# Fitting a nanobody to XoxI

How does a binder grip a surface that is both greasy and acidic? That was the problem posed by this site on the bacterial protein XoxI, where prolines, aromatic rings and aliphatic side chains lay among carboxylates that are costly to strip of water. All structures and binding effects here were evaluated by computer modelling, with none measured.

Target sequence: MASTSVSRLVPASPERVWKLIGGFGSLPDWLPYICESTLLEGGRVRQLKNPDGDVIIERLVDFDDTERRYSYAIAQAPFPVVDYISTLRVHSITGRDDTAEVQWSGRFVPDGATDEEVVTLFTDIYRDGLDSLHKALG

Starting nanobody: QVQLVESGGGLVQPGGSLRLSCVDSRSDFFAYYMNWYRQAPGKERELVAALNLLRGSDYADSVKGRFTISRDNAKNTVYLQMRDLKPEDTAVYYCNLQIGSDPDSGPWGQGTQVTVSS

The predicted pose of the binder on its target:
Amino acid sequence: MASTSVSRLVPASPERVWKLIGGFGSLPDWLPYICESTLLEGGRVRQLKNPDGDVIIERLVDFDDTERRYSYAIAQAPFPVVDYISTLRVHSITGRDDTAEVQWSGRFVPDGATDEEVVTLFTDIYRDGLDSLHKALG
Amino acid sequence: QVQLVESGGGLVQPGGSLRLSCVDSRSDFFAYYMNWYRQAPGKERELVAALNLLRGSDYADSVKGRFTISRDNAKNTVYLQMRDLKPEDTAVYYCNLQIGSDPDSGPWGQGTQVTVSS
């Protein structure tokens, strides 16, 4: 079992941030390399496509609008992991209503790669995504 | 131990085509970043084509529309299809396959020579 977590401060209130990222189908709105997100199974599954048409399928595991977080699992992706669960969460900052901290974290069992390789991979993916979010909000 | 073997180079006339291959010796190898570089005599190594599993493919301006990077997951092979080759494409071509973005990740192999000459 390995895990990683990345956080980024963004120049928007937690409510504004959650409105942008809290919908399970919203990745194309803030990740420029996700061209499509098609919701299936009543919104519990998202099918994602990149510009080349490569497909990743993810399943919603938990959603909490009050805590501004959701978790998801991989249904289909080429990554060298099993038992993947990831969480996206928006934190408020005490005394700052124009700023939020966004956390993207994952836990997984590496399969076909070392712990360090998989931790580096998802750290890079989460960091890149939160940098894109910062640009979308700034 | 990861070993990258580039192949498919050779001598070709201007306007010709070649397909380069990059094979990792591990049959179950995973790569997130897949790149082709080239180095001409007296010049610095330059990125020619990149494939990222989330972002897709991207190319240097000098080769856009002529070169295509692709992957065959069943064969653990990355390709560079080169069409409409020009003398300025003459170089040693190297692949680089990485799981994470490490500036020093992955050794460089011998490469494969591409020579475009009339």

Residues were numbered sequentially along each chain, without antibody numbering. Each mutant was built on, and compared with, the best design so far, which we will call the parent sequence.

## 1. Y33->H/N52->H

The Y33->H/N52->H substitutions were predicted to reduce affinity sharply. Binder Y33, in CDR1, had only grazed target D124, and binder N52, in CDR2, had only grazed target N50, yet the mutant could not be placed reliably. Such faint contacts did not explain the loss; perhaps these residues supported the loops.

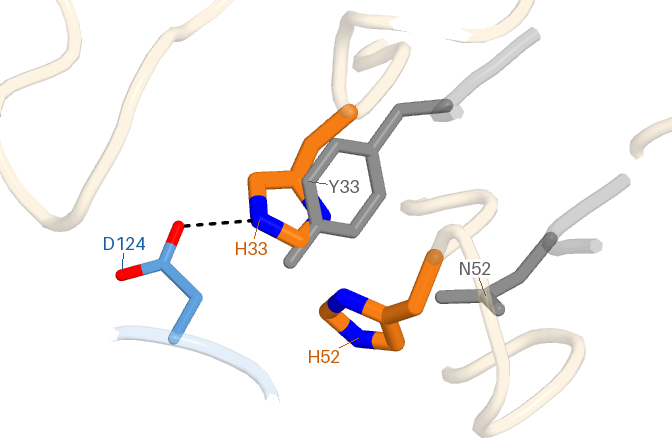
Y33->H/N52->H near target D124, with old side chains gray, new ones orange and target residues blue. Only one of the repeated predictions is pictured each time, with dashes for its possible hydrogen bonds; the text counts only contacts that most of the models share.

## 2. L51->F

By the model's reckoning, the L51->F mutant bound about as well as the parent sequence. The CDR2 leucine had brushed target D52, and the larger ring merely brushed target D52 and D54. The substitution was not kept.

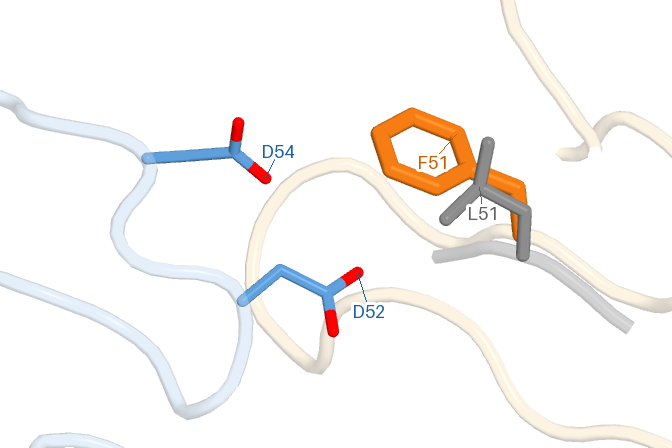
L51->F with target D52 and D54.

## 3. F30->L/Y32->F

Looking at F30->L/Y32->F, the predicted binding verdict was neutral. In CDR1, leucine gave up the hold that F30 had on target P78, F79 and P80, while F32 stayed against target F79 and L121 but left I125. Binder Y33 settled onto target L121, possibly compensating. Neither substitution was retained.

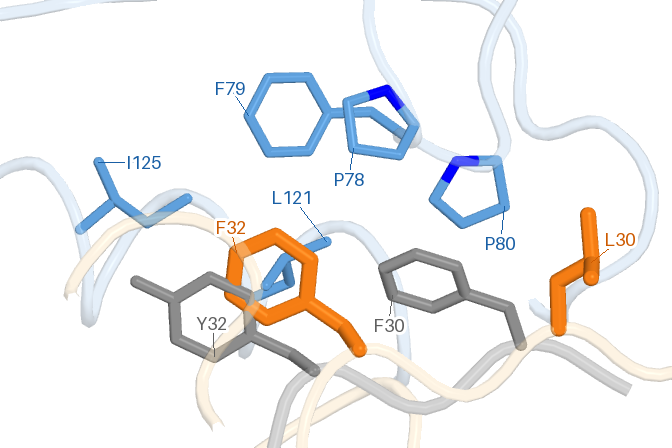
F30->L/Y32->F with target P78, F79, P80, L121 and I125.

## 4. N52->T

N52->T went down as a probable weaker binder. Again no dependable complex emerged, although the asparagine had hardly met target N50. With histidine and threonine both appearing in poorer mutants, we might infer that binder N52 helped shape CDR2.

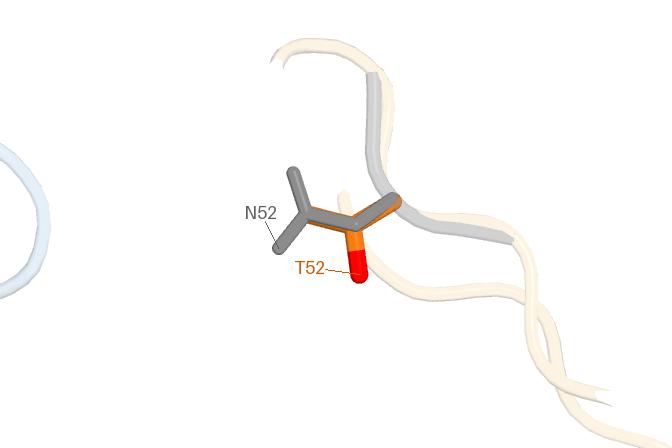
N52->T laid onto the earlier design's pose, with no target residue close enough to draw.

## 5. F30->W/L53->I

With F30->W/L53->I, predicted affinity rose. Phenylalanine had covered target P78, F79 and P80; tryptophan stretched from P80 to A113, E117 and L121 and hydrogen-bonded to the backbone of target G112. An indole offers both a broad face and an NH donor, which plausibly suited this junction of loops and helix.

In CDR2, I53 lost the leucine's backbone hydrogen bond to target N50 but added F79 to its contact with P78. Binder D28 met target G112, and binder Y32 exchanged target F79 and I125 for a hydrogen bond to D128. The credit could not be divided, and the pair entered the parent sequence together.

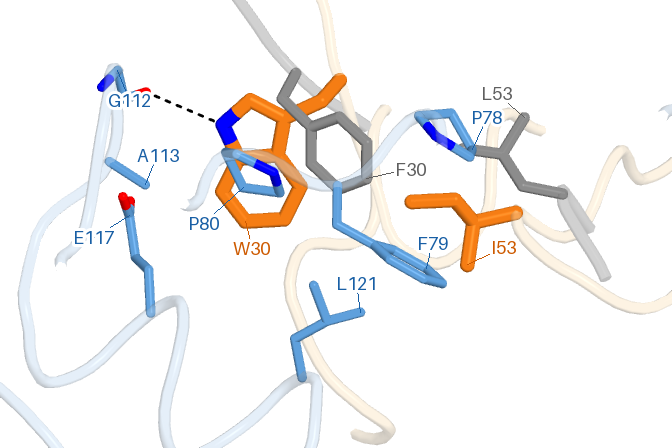
F30->W/L53->I with target P78, F79, P80, G112, A113, E117 and L121.

## 6. G100->Q

The G100->Q substitution was expected to reduce affinity. The CDR3 glycine had skimmed target T120 and D124, and glutamine rested properly on T120. But binder W30 slid toward target P78, losing A113 and its bond to G112, and binder D28 left G112 too. A local gain apparently cost more elsewhere.

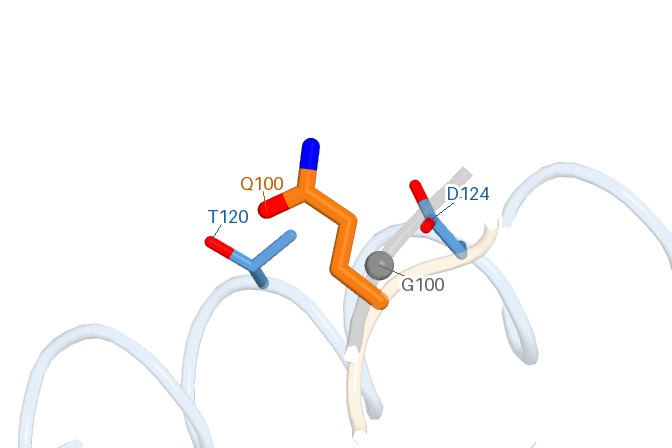
G100->Q with target T120 and D124.

## 7. L51->F/S57->R

In the model's view, the L51->F/S57->R mutant was a far weaker binder than the parent sequence. In CDR2, arginine replaced serine's hydrogen bonding to target D52 with a salt bridge, but the nanobody moved and its W30 lost target G112 and E117. F51 remained peripheral and had been harmless earlier, so suspicion fell on the long arginine.

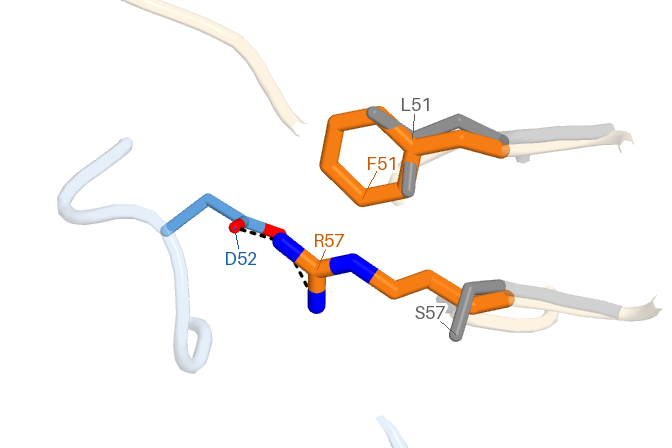
L51->F/S57->R with target D52, the old binder laid onto the new pose.

## 8. Y32->F

For Y32->F, the computed verdict was unfavorable. Removing the hydroxyl removed the hydrogen bond to target D128, and the ring moved from target D124 toward F79 and I125, keeping L121. Binder W30 drifted from target G112 and A113 to P78 and F79. Mutant 3 may have tolerated this substitution because its parent sequence had no D128 bond from Y32 to lose.

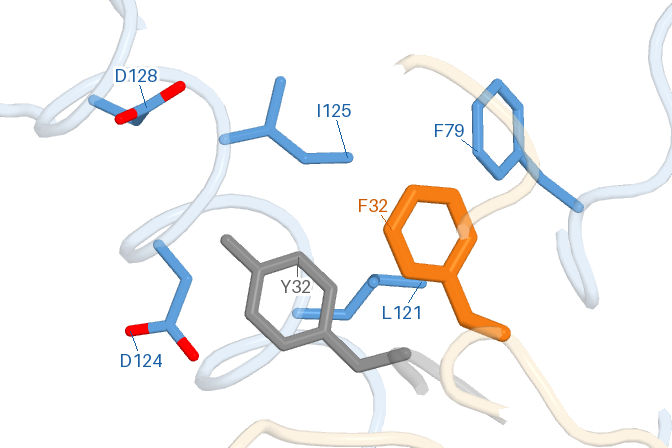
Y32->F with target F79, L121, D124, I125 and D128.

## 9. S101->K

S101->K was logged as probably neutral for binding. This CDR3 position kept its backbone hydrogen bond to target D124 and traded serine's side-chain bond there for packing and a salt bridge to target D128. Binder I53 also reached target L121. The exchange seemed roughly even, and serine stayed.

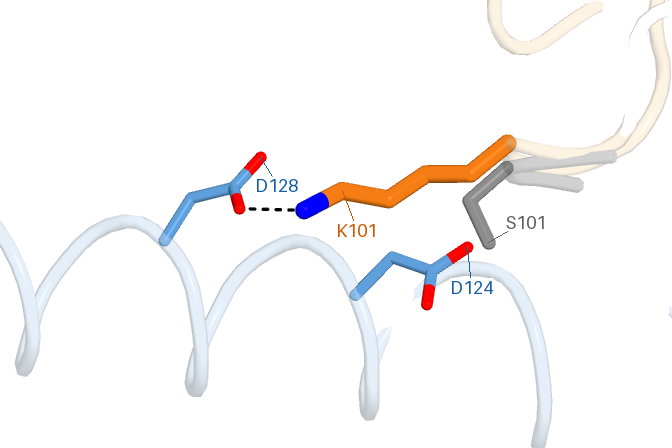
S101->K with target D124 and D128.

## 10. D28->L/Y32->K/S57->H

When the binder carried D28->L/Y32->K/S57->H, modelled affinity fell. L28 let go of target G112, as did the hydrogen bond from binder W30. K32 paired with target D128 but lacked tyrosine's contact with L121, while H57 preserved the hydrogen bonding to target D52. Binder R26 gained a salt bridge to target E117. The new ion pairs apparently did not repay the losses, though no single substitution could be blamed.

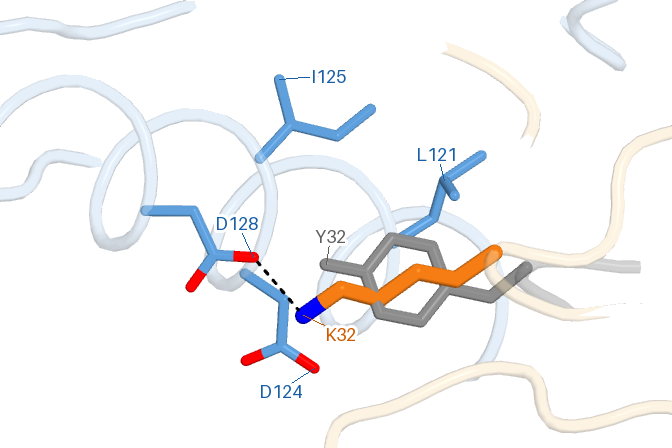
Y32->K with target L121, D124, I125 and D128.

## 11. D28->K

The D28->K substitution was predicted to enhance affinity. The CDR1 aspartate had rested on target G112, next door to the like-charged D111. Lysine kept that contact, lay against target P80 and formed a salt bridge with D111, so a likely repulsion became an attraction. Binder I53 gained target L121, although binder Y32 lost its bond to D128. This mutant became the parent sequence.

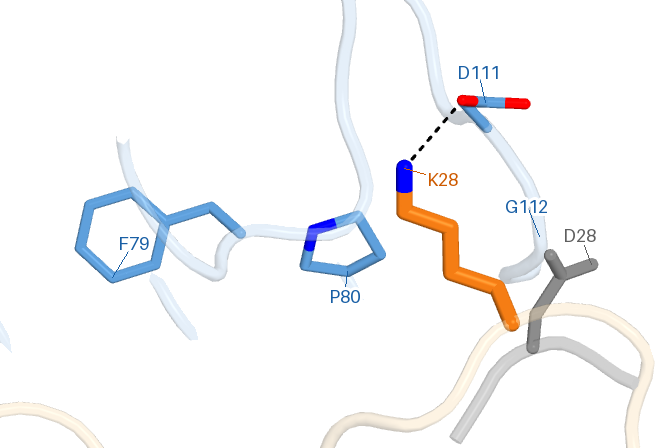
D28->K with target F79, P80, D111 and G112.

## 12. F29->S/L54->V/S101->K

As the model had it, the F29->S/L54->V/S101->K mutant was a stronger binder than the parent sequence. Binder position 29 had no lasting target contact either way. In CDR2, V54 matched leucine, nestling against target Y33, F79 and I125 with a backbone hydrogen bond to N50. K101 bridged to target D128, binder Y32 recovered its bond there, and binder K28 left target G112. These contacts did not identify the source of the gain, and all three substitutions were carried forward.

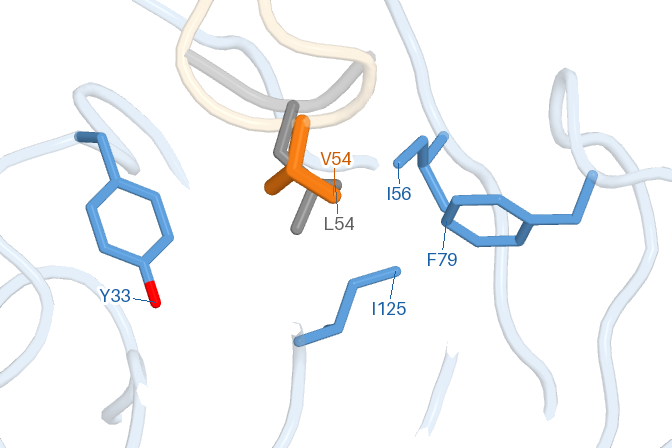
L54->V with target Y33, I56, F79 and I125.

## 13. S57->N

Turning to S57->N, the predicted verdict was strongly unfavorable. Asparagine kept the backbone hydrogen bond to target D52 but lost the one from the side chain. The nanobody repositioned, separating its K28 from target P80 and D111 and breaking the bond from its W30 to target G112. Arginine and histidine had also appeared in weaker mutants, suggesting that this spot suited a small hydroxyl.

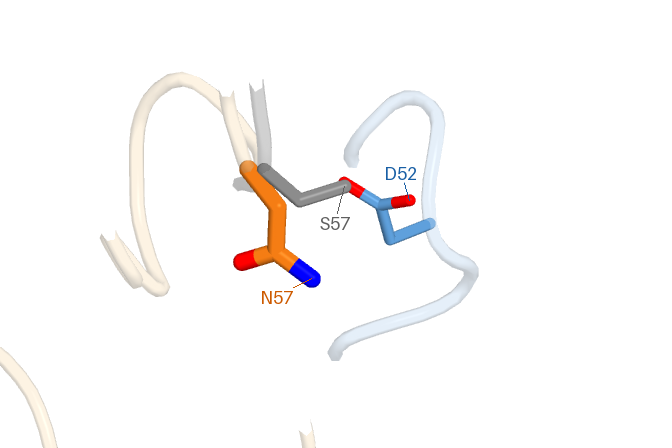
S57->N with target D52.

## 14. K101->S

The reversion K101->S was marked as a probable neutral change in binding. Serine again hydrogen-bonded to target D124, while target D128 lost its links to binder positions 101 and 32. This agreed with mutant 9 and suggested that mutant 12 owed its gain to F29->S, L54->V or both. Lysine remained in the parent sequence.

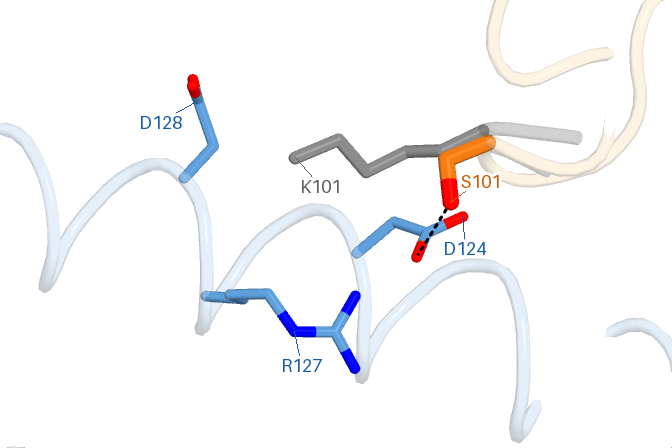
K101->S with target D124, R127 and D128.

## 15. K28->E/G100->P

Through K28->E/G100->P, computed affinity fell steeply. Glutamate abandoned target P80 and D111, as like charges would lead us to expect. Proline, which restricts the backbone, only skimmed target E117 and T120. In the altered pose, binder Y32 lost target D124 and D128, and binder I53 lost target L121 while regaining N50. Either substitution could have been responsible.

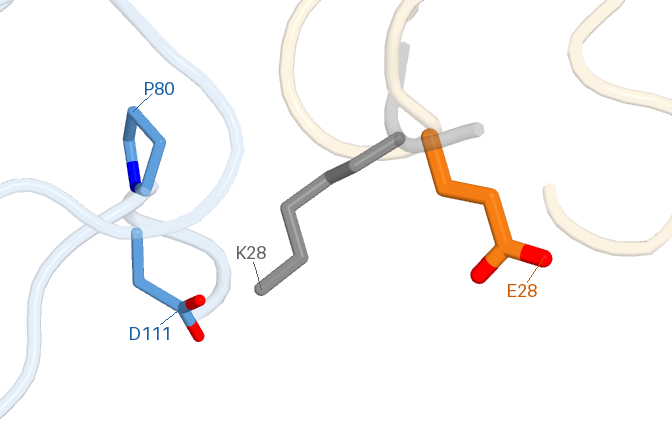
K28->E with target P80 and D111.

## 16. R55->N/K101->T

The R55->N/K101->T substitutions were calculated to reduce affinity greatly. In CDR2, R55 had lain against target Y33 and paired with D128; asparagine made only glancing contacts. T101 lost both the salt bridge to target D128 and the backbone bond to D124. The binder reoriented, loosening CDR1. Since the lysine's charge had been dispensable, losing arginine or the D124 bond seemed the likelier cause.

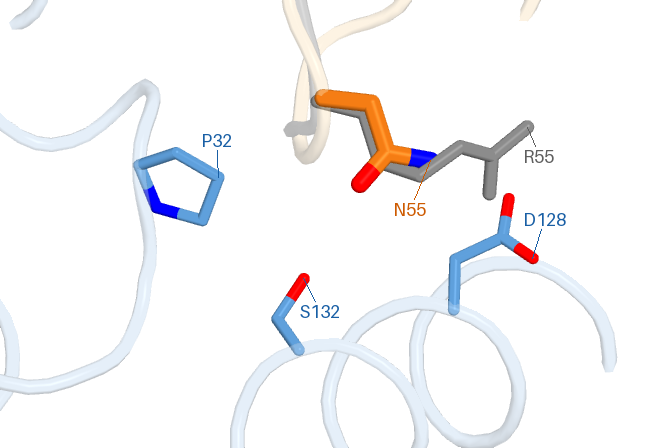
R55->N with target P32, D128 and S132, the old binder laid onto the new pose.

## 17. K28->H

By the model's estimate, the K28->H mutant was a weaker binder than the parent sequence. Histidine, shorter and mostly uncharged at neutral pH, lost target P80 and D111 and merely brushed E117. Binder W30 lost target G112 and L121, and binder I53 also left L121. Lysine's reach and charge had apparently steadied the wider interface.

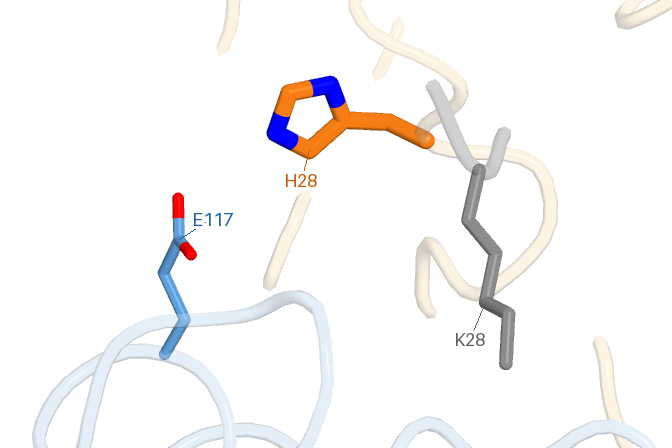
K28->H with target E117, the old binder laid onto the new pose.

## 18. W30->Y/G56->R/K101->G

Looking at W30->Y/G56->R/K101->G, the modelled verdict was heavily unfavorable. No trustworthy pose was found, leaving no new contacts to read. The mutant had given up the indole that spanned target P80 to L121, put bulk where a CDR2 glycine skirted target N50 and D52, and removed the side chain beside target D124. Any of these might have mattered.

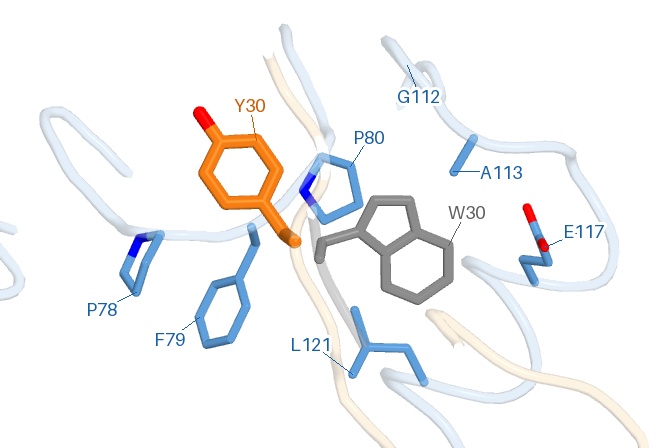
W30->Y with target P78, F79, P80, G112, A113, E117 and L121.

## What XoxI asked of a binder

The best design was mutant 12, carrying D28->K/F29->S/F30->W/L53->I/L54->V/S101->K relative to the start. It was predicted to bind far better than the starting nanobody, with a confidently modelled interface.

Final sequence: QVQLVESGGGLVQPGGSLRLSCVDSRSKSWAYYMNWYRQAPGKERELVAALNIVRGSDYADSVKGRFTISRDNAKNTVYLQMRDLKPEDTAVYYCNLQIGKDPDSGPWGQGTQVTVSS

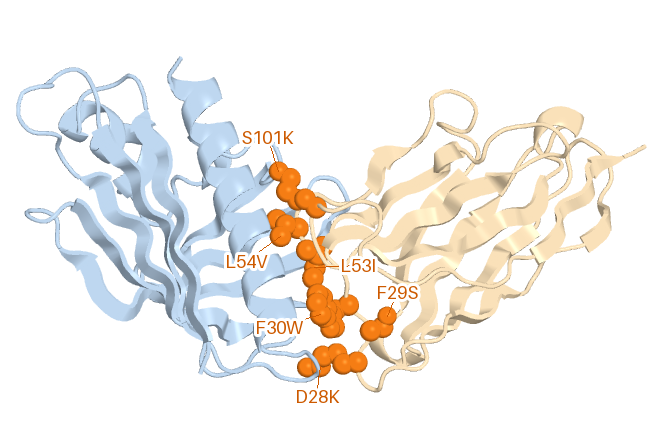
The final complex, with the target pale blue, the binder pale orange and side chains that differ from the start as orange spheres.

The predictions favored a hydrophobic center ringed by well-placed partners for the target's acids. In CDR1, that meant lysine at 28 for target D111, tryptophan at 30 spanning target P80 to L121 and bonding to G112, and tyrosine at 32, with its ring on target L121 and its hydroxyl at D128. In CDR2, branched aliphatic residues at 53 and 54 covered the patch around target F79, R55 paired with target D128, and a small serine at 57 held target D52. In CDR3, I99 rested on target E117, and either serine or lysine at 101 supplied the backbone bond to target D124.

The predictions argued against an acid at binder position 28, larger residues at 57, and replacing N52 or G100 despite their faint contacts. A new salt bridge was no guarantee of better computed binding, least of all when it came at the expense of the contacts made by binder W30.